# A nanobody against ribosomal RNA large subunit methyltransferase H

A tryptophan in a proline-rich loop is the landmark of this site on ribosomal RNA large subunit methyltransferase H from Eubacteriales. The binder is a nanobody (VHH) of 121 residues. The structures and binding effects described here are all computational predictions, with no experimental measurements behind them.

Target sequence: MNIICISPLKKLDSPYAEAVREYEKRLGRYCKIKLFSTKSAPPWSPAAEILTITSGLAGAPMLSSEEFAARLAQYGLNGQTRLHFILADGPAVSENCLSLSHAQLSQPLLTVLLYEQIYRAFRIIHRHSYHK

Starting nanobody: QVQLVETGGGSVQAGDSLTLSCAASERISNLQAVGWYRQVPGKEREPVAALFIAAGITNYADSVEGRFTISRDNAKNTMYLRMSSLKPEDTAVYYCAANKRYPNGPVTPYWGQGTQVTVSS

The two are predicted to dock like this:
């Protein structure tokens, strides 16, 4: 699984950058994952799944950690090898986003929360594999 | 199923501008991303520009940044690539591309038939 995350920020400051690096280290056994700014991001692939991430947006669907893990697991089963997480900034189309919180979060905090949720999803997936 | 139809290709001289259009069979707002690829004979298709629909973020290949602009007109269900300061190296077949996520389904990539752009010295 190759995951790219695209942020509207030029860079993350401490302590958020450190938290993201720690999650990237832990995620290394499950996937390739990297954070880019909008301008530095690699070119779009039409075969990539695109998940637009927001917070505090009325009408945007939210998933439980188990539902999110199930979605990532299904991509693996279907041979989907590329995911793009787009961290939304400003107005977004609510029905086409995934919200990580009812409360609105700053971009640095939303980024860290996304990394935590990705890590948790892989932990759930690996737990279910051991039960089979 | 999404159908994509490119128009606006042609032959121009270096330094000229040209605008490509891509008409979609459904609303652009229902797509995850739209974009343009190009292909020179004997080479793989390469990405040119993308628009991530929900976030409204654009992305460009390094070779075209500052010269090309992707845009859309939701009322016409049409995406555009405005190409300025064209170079002979921009000569290629240009493809419109999109992806769409169905509820509970995987990503489905869609491609247009392509339109030729030729830039003479």
């Amino acid at each position: 699984m190759n995951i790219i995350c695209i942020s509207p920020l030029k860079k993350l400051d401490s302590p958020y950058a450190e938290a993201v690096r720690e999650y990237e280290k832990r995620l290394g056994r499950y996937c390739k994952i990297k954070l880019f700014s909008t301008k530095s991001a690699p070119p779009w692939s039409p075969a990539a799944e695109i998940l637009t991430i927001t917070s505090g947006l009325a009408g945007a669907p939210m998933l439980s950690s188990e539902e999110f893990a199930a979605r990532l697991a299904q991509y693996g089963l279907n041979g989907q090898t590329r995911l793009h997480f787009i961290l939304a900034d400003g107005p977004a189309v609510s029905e086409n986003c995934l919200s990580l919180s009812h409360a609105q979060l700053s971009q640095p905090l939303l980024t860290v929360l996304l990394y935590e949720q990705i890590y948790r999803a892989f932990r759930i997936i690996h737990r279910h594999s051991y039960h089979k | 199923q999404v159908q994509l139809v490119e128009t606006g290709g042609g032959s121009v001289q270096a330094g000229d501008s040209l605008t490509l259009s891509c008409a979609a069979s459904e609303r652009i707002s229902n797509l995850q991303a739209v974009g343009w690829y190009r292909q020179v004979p004997g080479k793989e298709r390469e990405p040119v520009a993308a628009l991530f629909i929900a976030a409204g973020i654009t992305n460009y290949a390094d070779s075209v940044e500052g010269r090309f602009t992707i845009s859309r007109d939701n009322a016409k269900n049409t995406m555009y690539l405005r190409m300025s300061s064209l170079k002979p190296e921009d000569t290629a077949v240009y493809y419109c591309a999109a992806n769409k996520r169905y509820p509970n389904g995987p990503v489905t990539p869609y491609w247009g038939q392509g339109t030729q752009v030729t830039v003479s010295s």

Residues are numbered sequentially along each chain, not by an antibody scheme. The target's tryptophan, Trp44, lies against binder Ala33, Tyr37, Ala50, Phe52, Ala97 and Asn99. Binder Phe52 also reaches target Ile6, Ile50 and Ile86, which sit on strands, while CDR3 runs past target Pro46 to Glu49.

Each variant carries one or more edits to the binder and is compared with the reference, the best design up to that point. The starting nanobody is the first reference.

## The CDR2 face

Variant 1 combines F52H in CDR2 with V107G in CDR3, and computed binding goes down sharply. In the reference, binder Phe52 lies against target Ile6, Trp44, Ile50 and Ile86, and binder Val107 against target Ala47, Ala48 and Glu49. The variant yields no reliable bound structure. Histidine is more polar and glycine has no side chain, so lost hydrophobic contact is a plausible cause, though the edits cannot be separated.

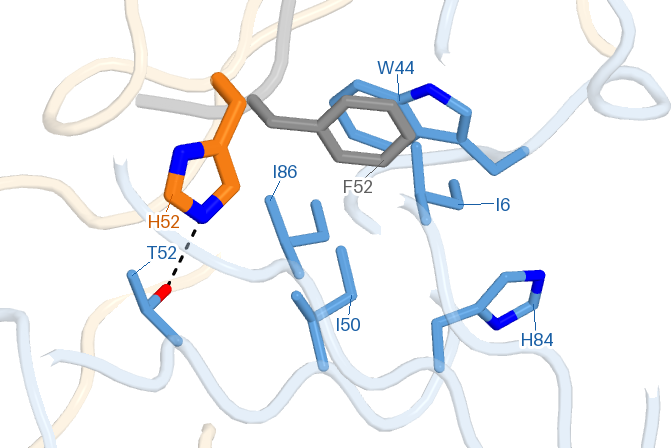
F52H among target Ile6, Trp44, Ile50, His84 and Ile86, with the old side chain in gray, the new one in orange and target residues in blue. Only one of the repeated predictions is pictured each time, with dashes for its possible hydrogen bonds; the discussion ignores those that don't recur across predictions.

Variant 2, T58K, leaves computed binding about the same. Threonine and lysine alike only graze target Thr38 from this CDR2 position, so the added charge appears to have little to act on. The reference keeps threonine.

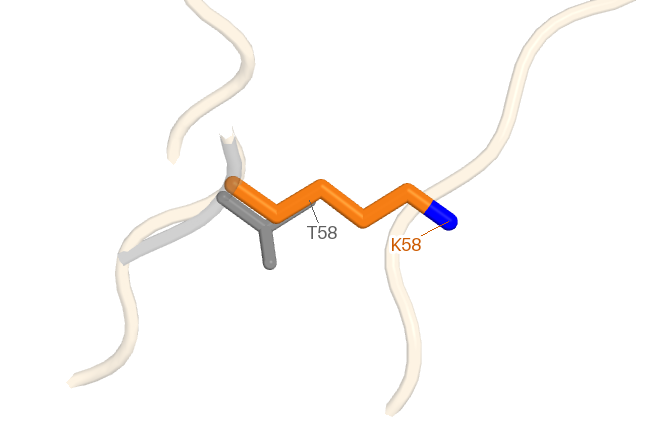
T58K, with no target residue near enough to be drawn.

In variant 3, A54R is predicted to diminish binding greatly. Binder Ala54 rests against target Thr52 and Asn96, whereas arginine meets target Ser94 instead. Farther away, binder Tyr37 stops packing against target Trp44. The long, charged side chain probably does not fit where alanine sits, and may shift the nanobody. It is not retained.

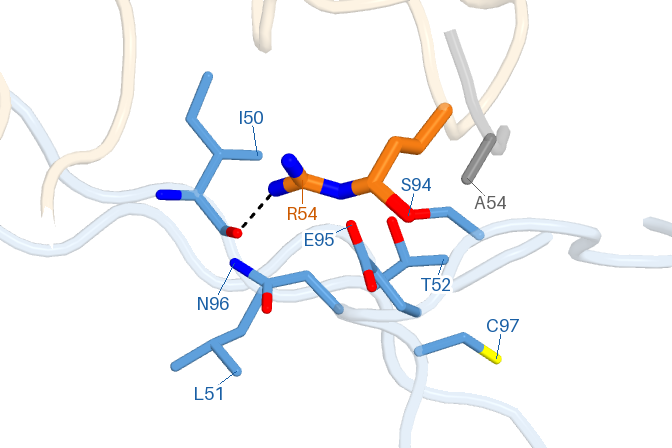
A54R near target Thr52, Ser94, Glu95 and Asn96.

## Trp44 and the neighboring CDR3 contacts

With G35V and V107A together in variant 4, computed binding goes down. Binder Gly35 in CDR1 hardly reaches target Trp44, and valine makes direct contact, but binder Ala33 and Tyr37 lose their hold on that residue, including a hydrogen bond to its backbone. Binder Ala107 keeps target Ala47, gives up Ala48 and Glu49, and forms a backbone hydrogen bond to Gln80. Valine may crowd the tryptophan, although either edit could contribute. Both are dropped.

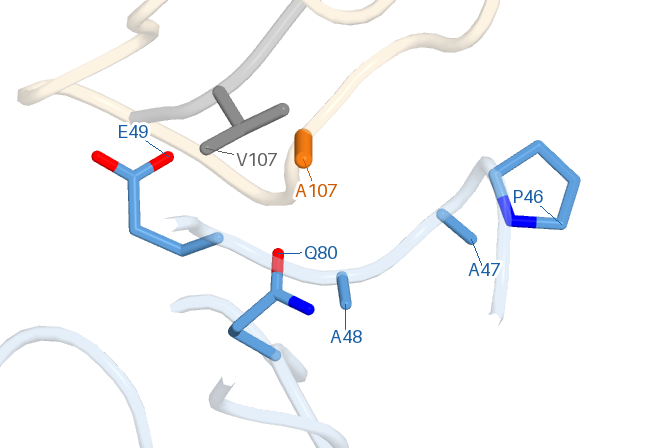
V107A beside target Pro46, Ala47, Ala48, Glu49 and Gln80.

R101F, variant 5, makes no appreciable difference to computed binding. Binder Arg101 in CDR3 forms a salt bridge with target Glu49 but also lies near the like charge of target Arg71. Phenylalanine has no persistent target contact. Removing an attraction and a repulsion together may roughly cancel out. Arginine stays.

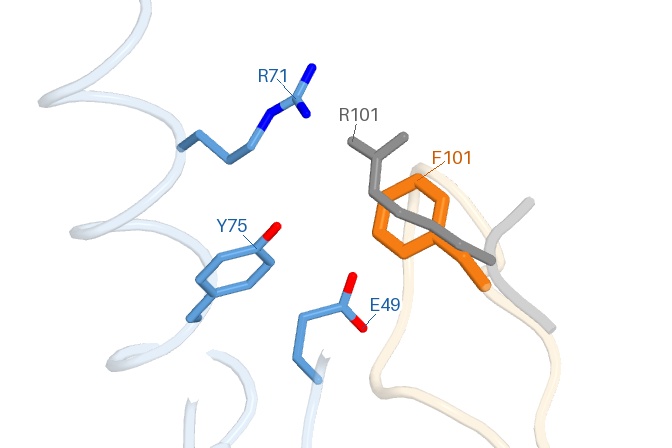
R101F with target Glu49, Arg71 and Tyr75.

Variant 6 introduces A98L, which is predicted to diminish binding. Both alanine and leucine have only marginal contact with target Trp44, so the contacts do not explain the result. An effect on the base of CDR3 is possible. The reference is unchanged.

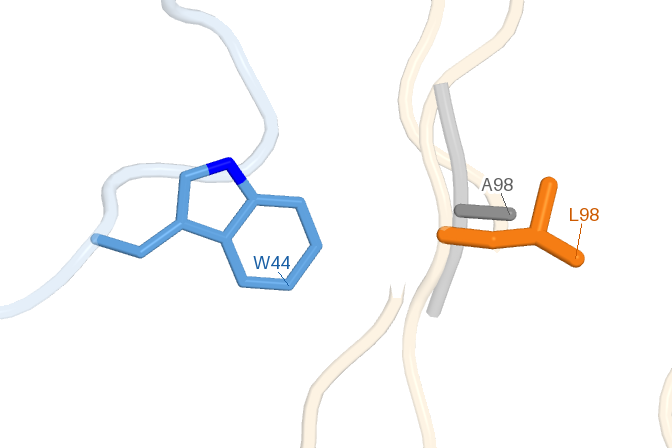
A98L and target Trp44.

Computed binding goes down for variant 7, which pairs A50L with V107S. Binder Leu50 in CDR2 contacts target Trp44, as alanine does. Binder Ser107 leaves target Ala47 and Ala48 to lie against Glu49 and Ile50, with backbone-mediated hydrogen bonds to both. Meanwhile target Ile50 gains contact with binder Asn99 and loses it with binder Phe52. The new polar contacts apparently do not make up for the rearranged packing, and neither edit is kept.

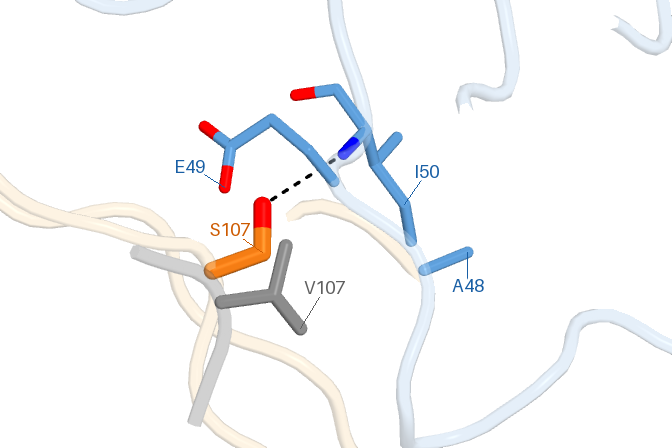
V107S near target Ala48, Glu49 and Ile50, with the old binder superimposed on the new pose.

## CDR1 and the region around target Ile50

Variant 8 carries Q32H and F52V, and the pair is predicted to diminish binding severely. Binder Gln32 in CDR1 ordinarily lies against target Ile50 and hydrogen-bonds to its backbone, while binder Phe52 covers the adjoining hydrophobic patch. No dependable pose emerges for the variant. Histidine may miss the hydrogen bond and valine may be too short to span the patch, but their shares are unknown. Both are discarded.

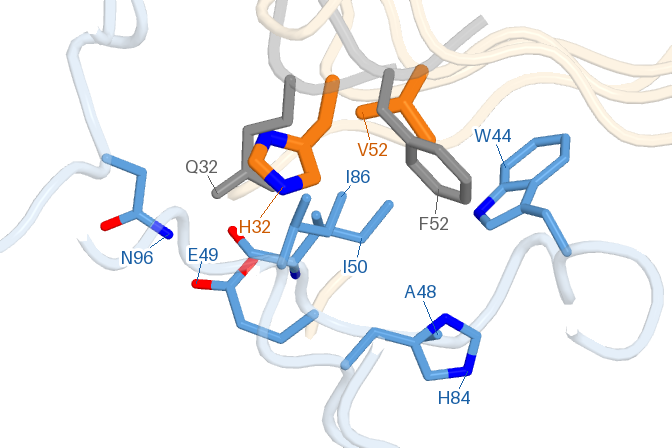
Q32H and F52V with target Trp44, Glu49, Ile50, Ile86 and Asn96.

S29Y and A54G make up variant 9, for which computed binding goes down. Binder Ser29 has a backbone hydrogen bond to target Asn96, and tyrosine holds no lasting contact. Binder Gly54 merely brushes target Thr52 and Ala92 to Ser94, without alanine's packing against Thr52 and Asn96. Both edits thus release target Asn96, which may outweigh new contacts from binder Arg101 and Pro106 to target Glu49 and Gln80, respectively. The reference stands.

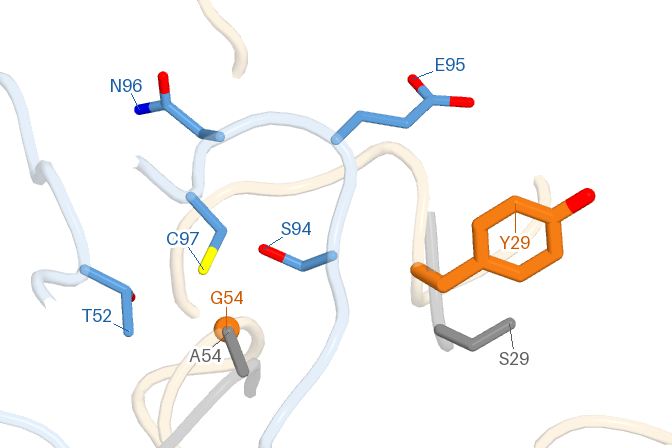
A54G and S29Y near target Thr52, Ser94, Glu95 and Asn96.

In variant 10, R101E with V107F is predicted to diminish binding. The charge reversal moves binder residue 101's salt bridge from target Glu49 to Arg71. Binder Phe107 leaves target Ala47 to Glu49 for Tyr75 and Gln80, and binder Tyr102 gains a hydrogen bond to target Asn78. CDR3 seems to be drawn toward a less favorable neighboring surface, though neither edit is isolated. Neither is carried forward.

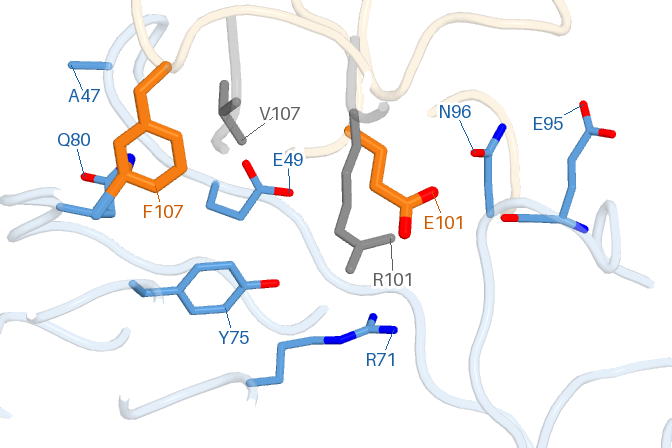
V107F and R101E with target Ala47, Glu49, Arg71, Tyr75 and Gln80.

Variant 11 is Q32W alone, and computed binding goes down steeply. Binder Trp32 still touches target Ile50 and also reaches Asn96, but glutamine's hydrogen bond to the Ile50 backbone is gone. This suggests that a well-placed amide is worth more here than a larger contact surface. Glutamine remains.

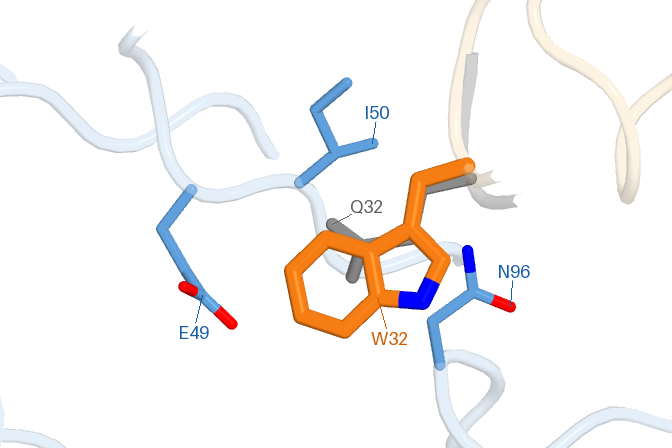
Q32W beside target Glu49, Ile50 and Asn96.

N99I, in variant 12, is predicted to diminish binding drastically. Binder Asn99 in CDR3 lies against target Trp44 and hydrogen-bonds to the backbone of target Ala48. With isoleucine, the complex cannot be modelled with confidence. Its branched, nonpolar side chain cannot supply that hydrogen bond and may also fit poorly beside the tryptophan. The edit is set aside.

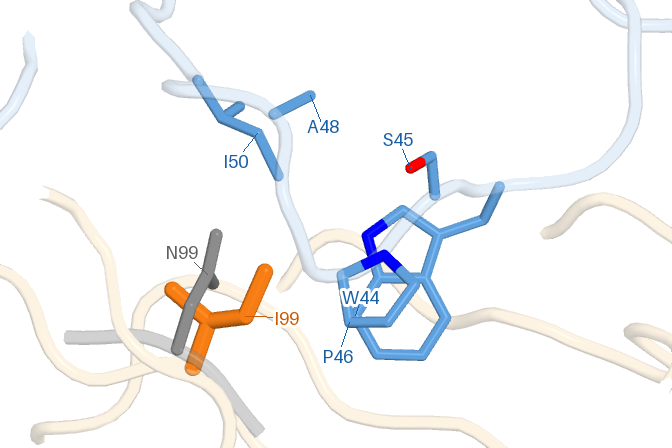
N99I among target Trp44, Ser45, Pro46, Ala48 and Ile50.

## The strand patch and the proline-rich loop

Variant 13 joins F52Y with V107L, and computed binding goes up. Binder Tyr52 preserves the ring's contacts with target Ile6, Trp44, Ile50 and Ile86 and adds a hydrogen bond to target His84. Binder Leu107 lies against target Ala48 and Glu49, giving up Ala47, and binder Arg101 is no longer close to target Arg71. A hydroxyl that finds a partner without disturbing the packing is a plausible source of the gain, but leucine may contribute too. This variant becomes the reference.

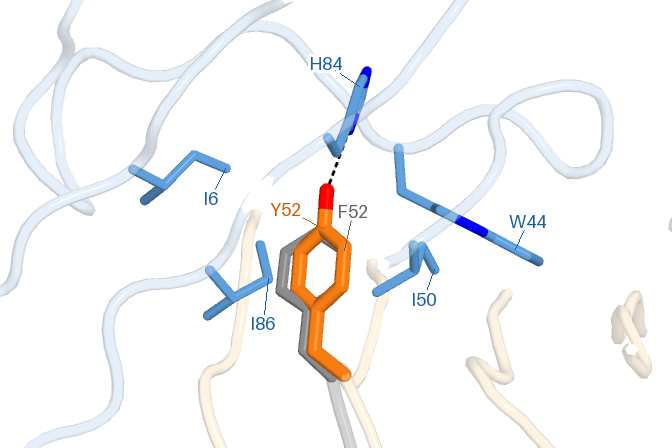
F52Y with target Ile6, Trp44, Ile50, His84 and Ile86.

Under A54V, variant 14, computed binding holds about level. Valine keeps alanine's contacts with target Thr52 and Asn96, but lacks the backbone-to-backbone hydrogen bond with target Val93 that binder Ala54 makes in the current reference. The position appears to tolerate a modestly larger nonpolar group without benefiting from it. Alanine is kept.

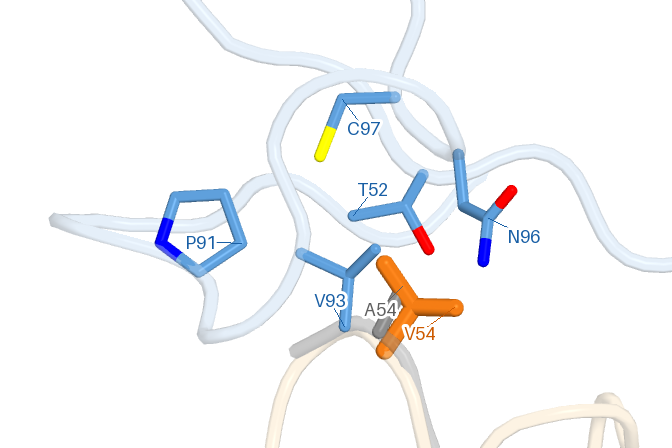
A54V near target Thr52, Pro91, Val93 and Asn96.

Variant 15 applies G35V by itself, and computed binding goes down by a wide margin. Binder Gly35 only skims target Trp44, yet valine leaves no trustworthy bound arrangement. Together with the lost tryptophan contacts in variant 4, this suggests that glycine provides room the indole ring needs. The reference retains it.

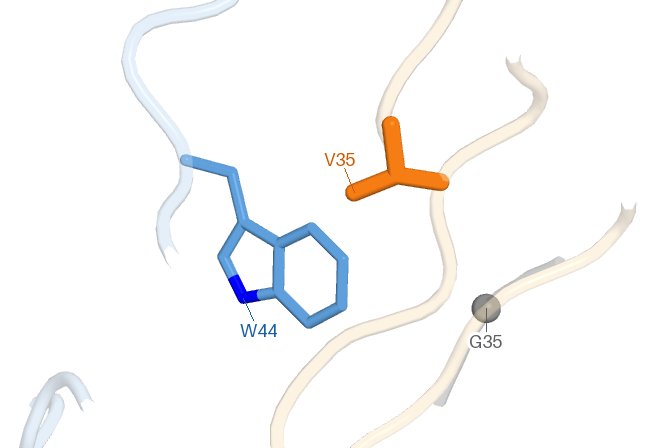
G35V and target Trp44.

For variant 16, V34L, computed binding is essentially unchanged. Valine and leucine both make only glancing contact with target Trp44 from this CDR1 position, consistent with a conservative exchange that has little bearing on the interface. It is not adopted.

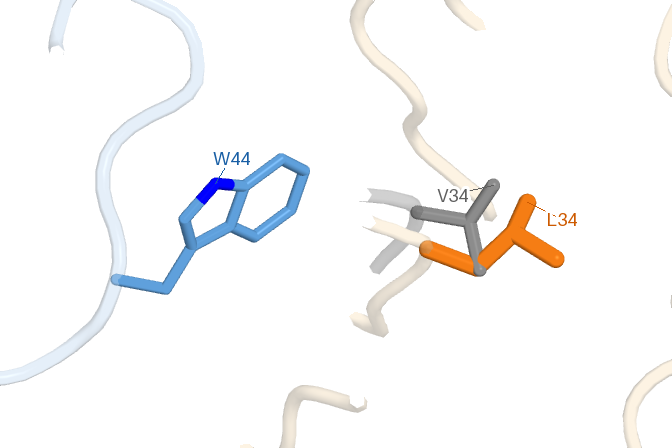
V34L and target Trp44.

N59W, variant 17, is predicted to boost binding. In the reference, binder Asn59 in CDR2 hydrogen-bonds to the backbone of target Trp44. Tryptophan bonds instead to the backbone of target Ala41 and also lies against target Pro43. Aromatic rings pair well with proline, so the indole probably helps by adding that surface while still donating a hydrogen bond. The edit joins F52Y and V107L in the reference.

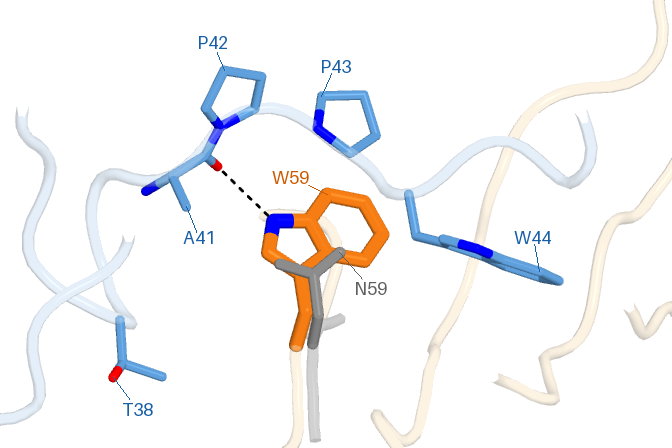
N59W along target Thr38, Ala41, Pro42, Pro43 and Trp44.

Variant 18 introduces L107F, and computed binding goes down markedly. Phenylalanine keeps leucine's contacts with target Ala48 and Glu49 and adds Ala47 and Gln80. However, binder Tyr52 loses its hydrogen bond to target His84, and binder Ala54 its backbone bond to target Val93. The larger ring may shift the nanobody enough to loosen CDR2. Leucine stays.

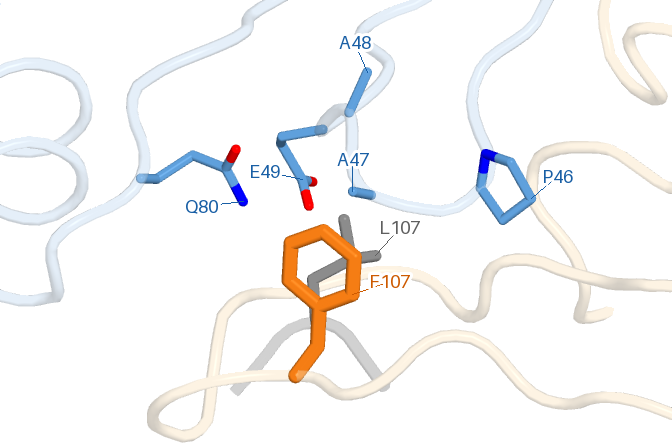
L107F beside target Pro46, Ala47, Ala48, Glu49 and Gln80.

## The assembled interface

The best design is variant 17, carrying F52Y, N59W and V107L. Its computed binding is far above that of the starting nanobody, and its interface is modelled with confidence.

Final nanobody: QVQLVETGGGSVQAGDSLTLSCAASERISNLQAVGWYRQVPGKEREPVAALYIAAGITWYADSVEGRFTISRDNAKNTMYLRMSSLKPEDTAVYYCAANKRYPNGPLTPYWGQGTQVTVSS

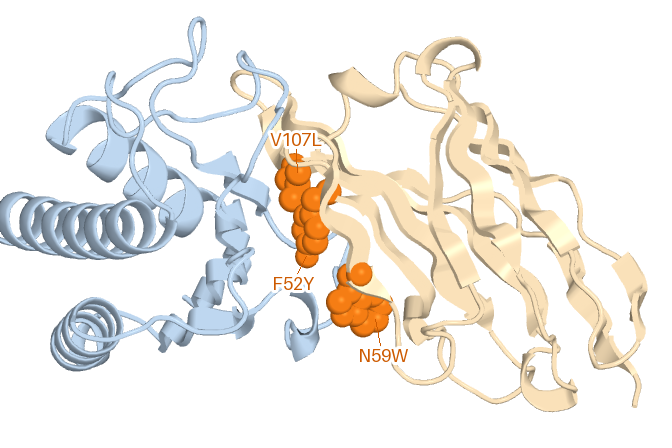
The whole final complex, with the target in pale blue, the binder in pale orange and the side chains that differ from the start as orange spheres.

The predictions favor a binder that encloses target Trp44 while leaving it room. Binder Ala33, Tyr37, Ala50, Ala97 and Asn99 line it, and position 35 is best left as glycine. The target's hydrophobic strand patch suits a six-membered aromatic ring at binder position 52, with tyrosine also reaching target His84. The target's prolines take rings as well: binder Trp59 and Pro47 against Pro43, and binder Tyr37, Pro109 and Trp111 against Pro46.

The target's accessible backbone favors hydrogen-bonding side chains, notably binder Gln32 at target Ile50 and binder Asn99 at target Pro46 and Ala48. Binder position 54 suits a small nonpolar residue, and position 107 a medium aliphatic one. The substitutions tried at binder positions 34 and 58, and phenylalanine at 101, make little computed difference.

The predictions argue against trading those amides for hydrophobic bulk, and against valine at binder position 35, arginine at 54, leucine at 98 or phenylalanine at 107. Added contact appears useful when the existing packing and hydrogen bonds survive it or are replaced.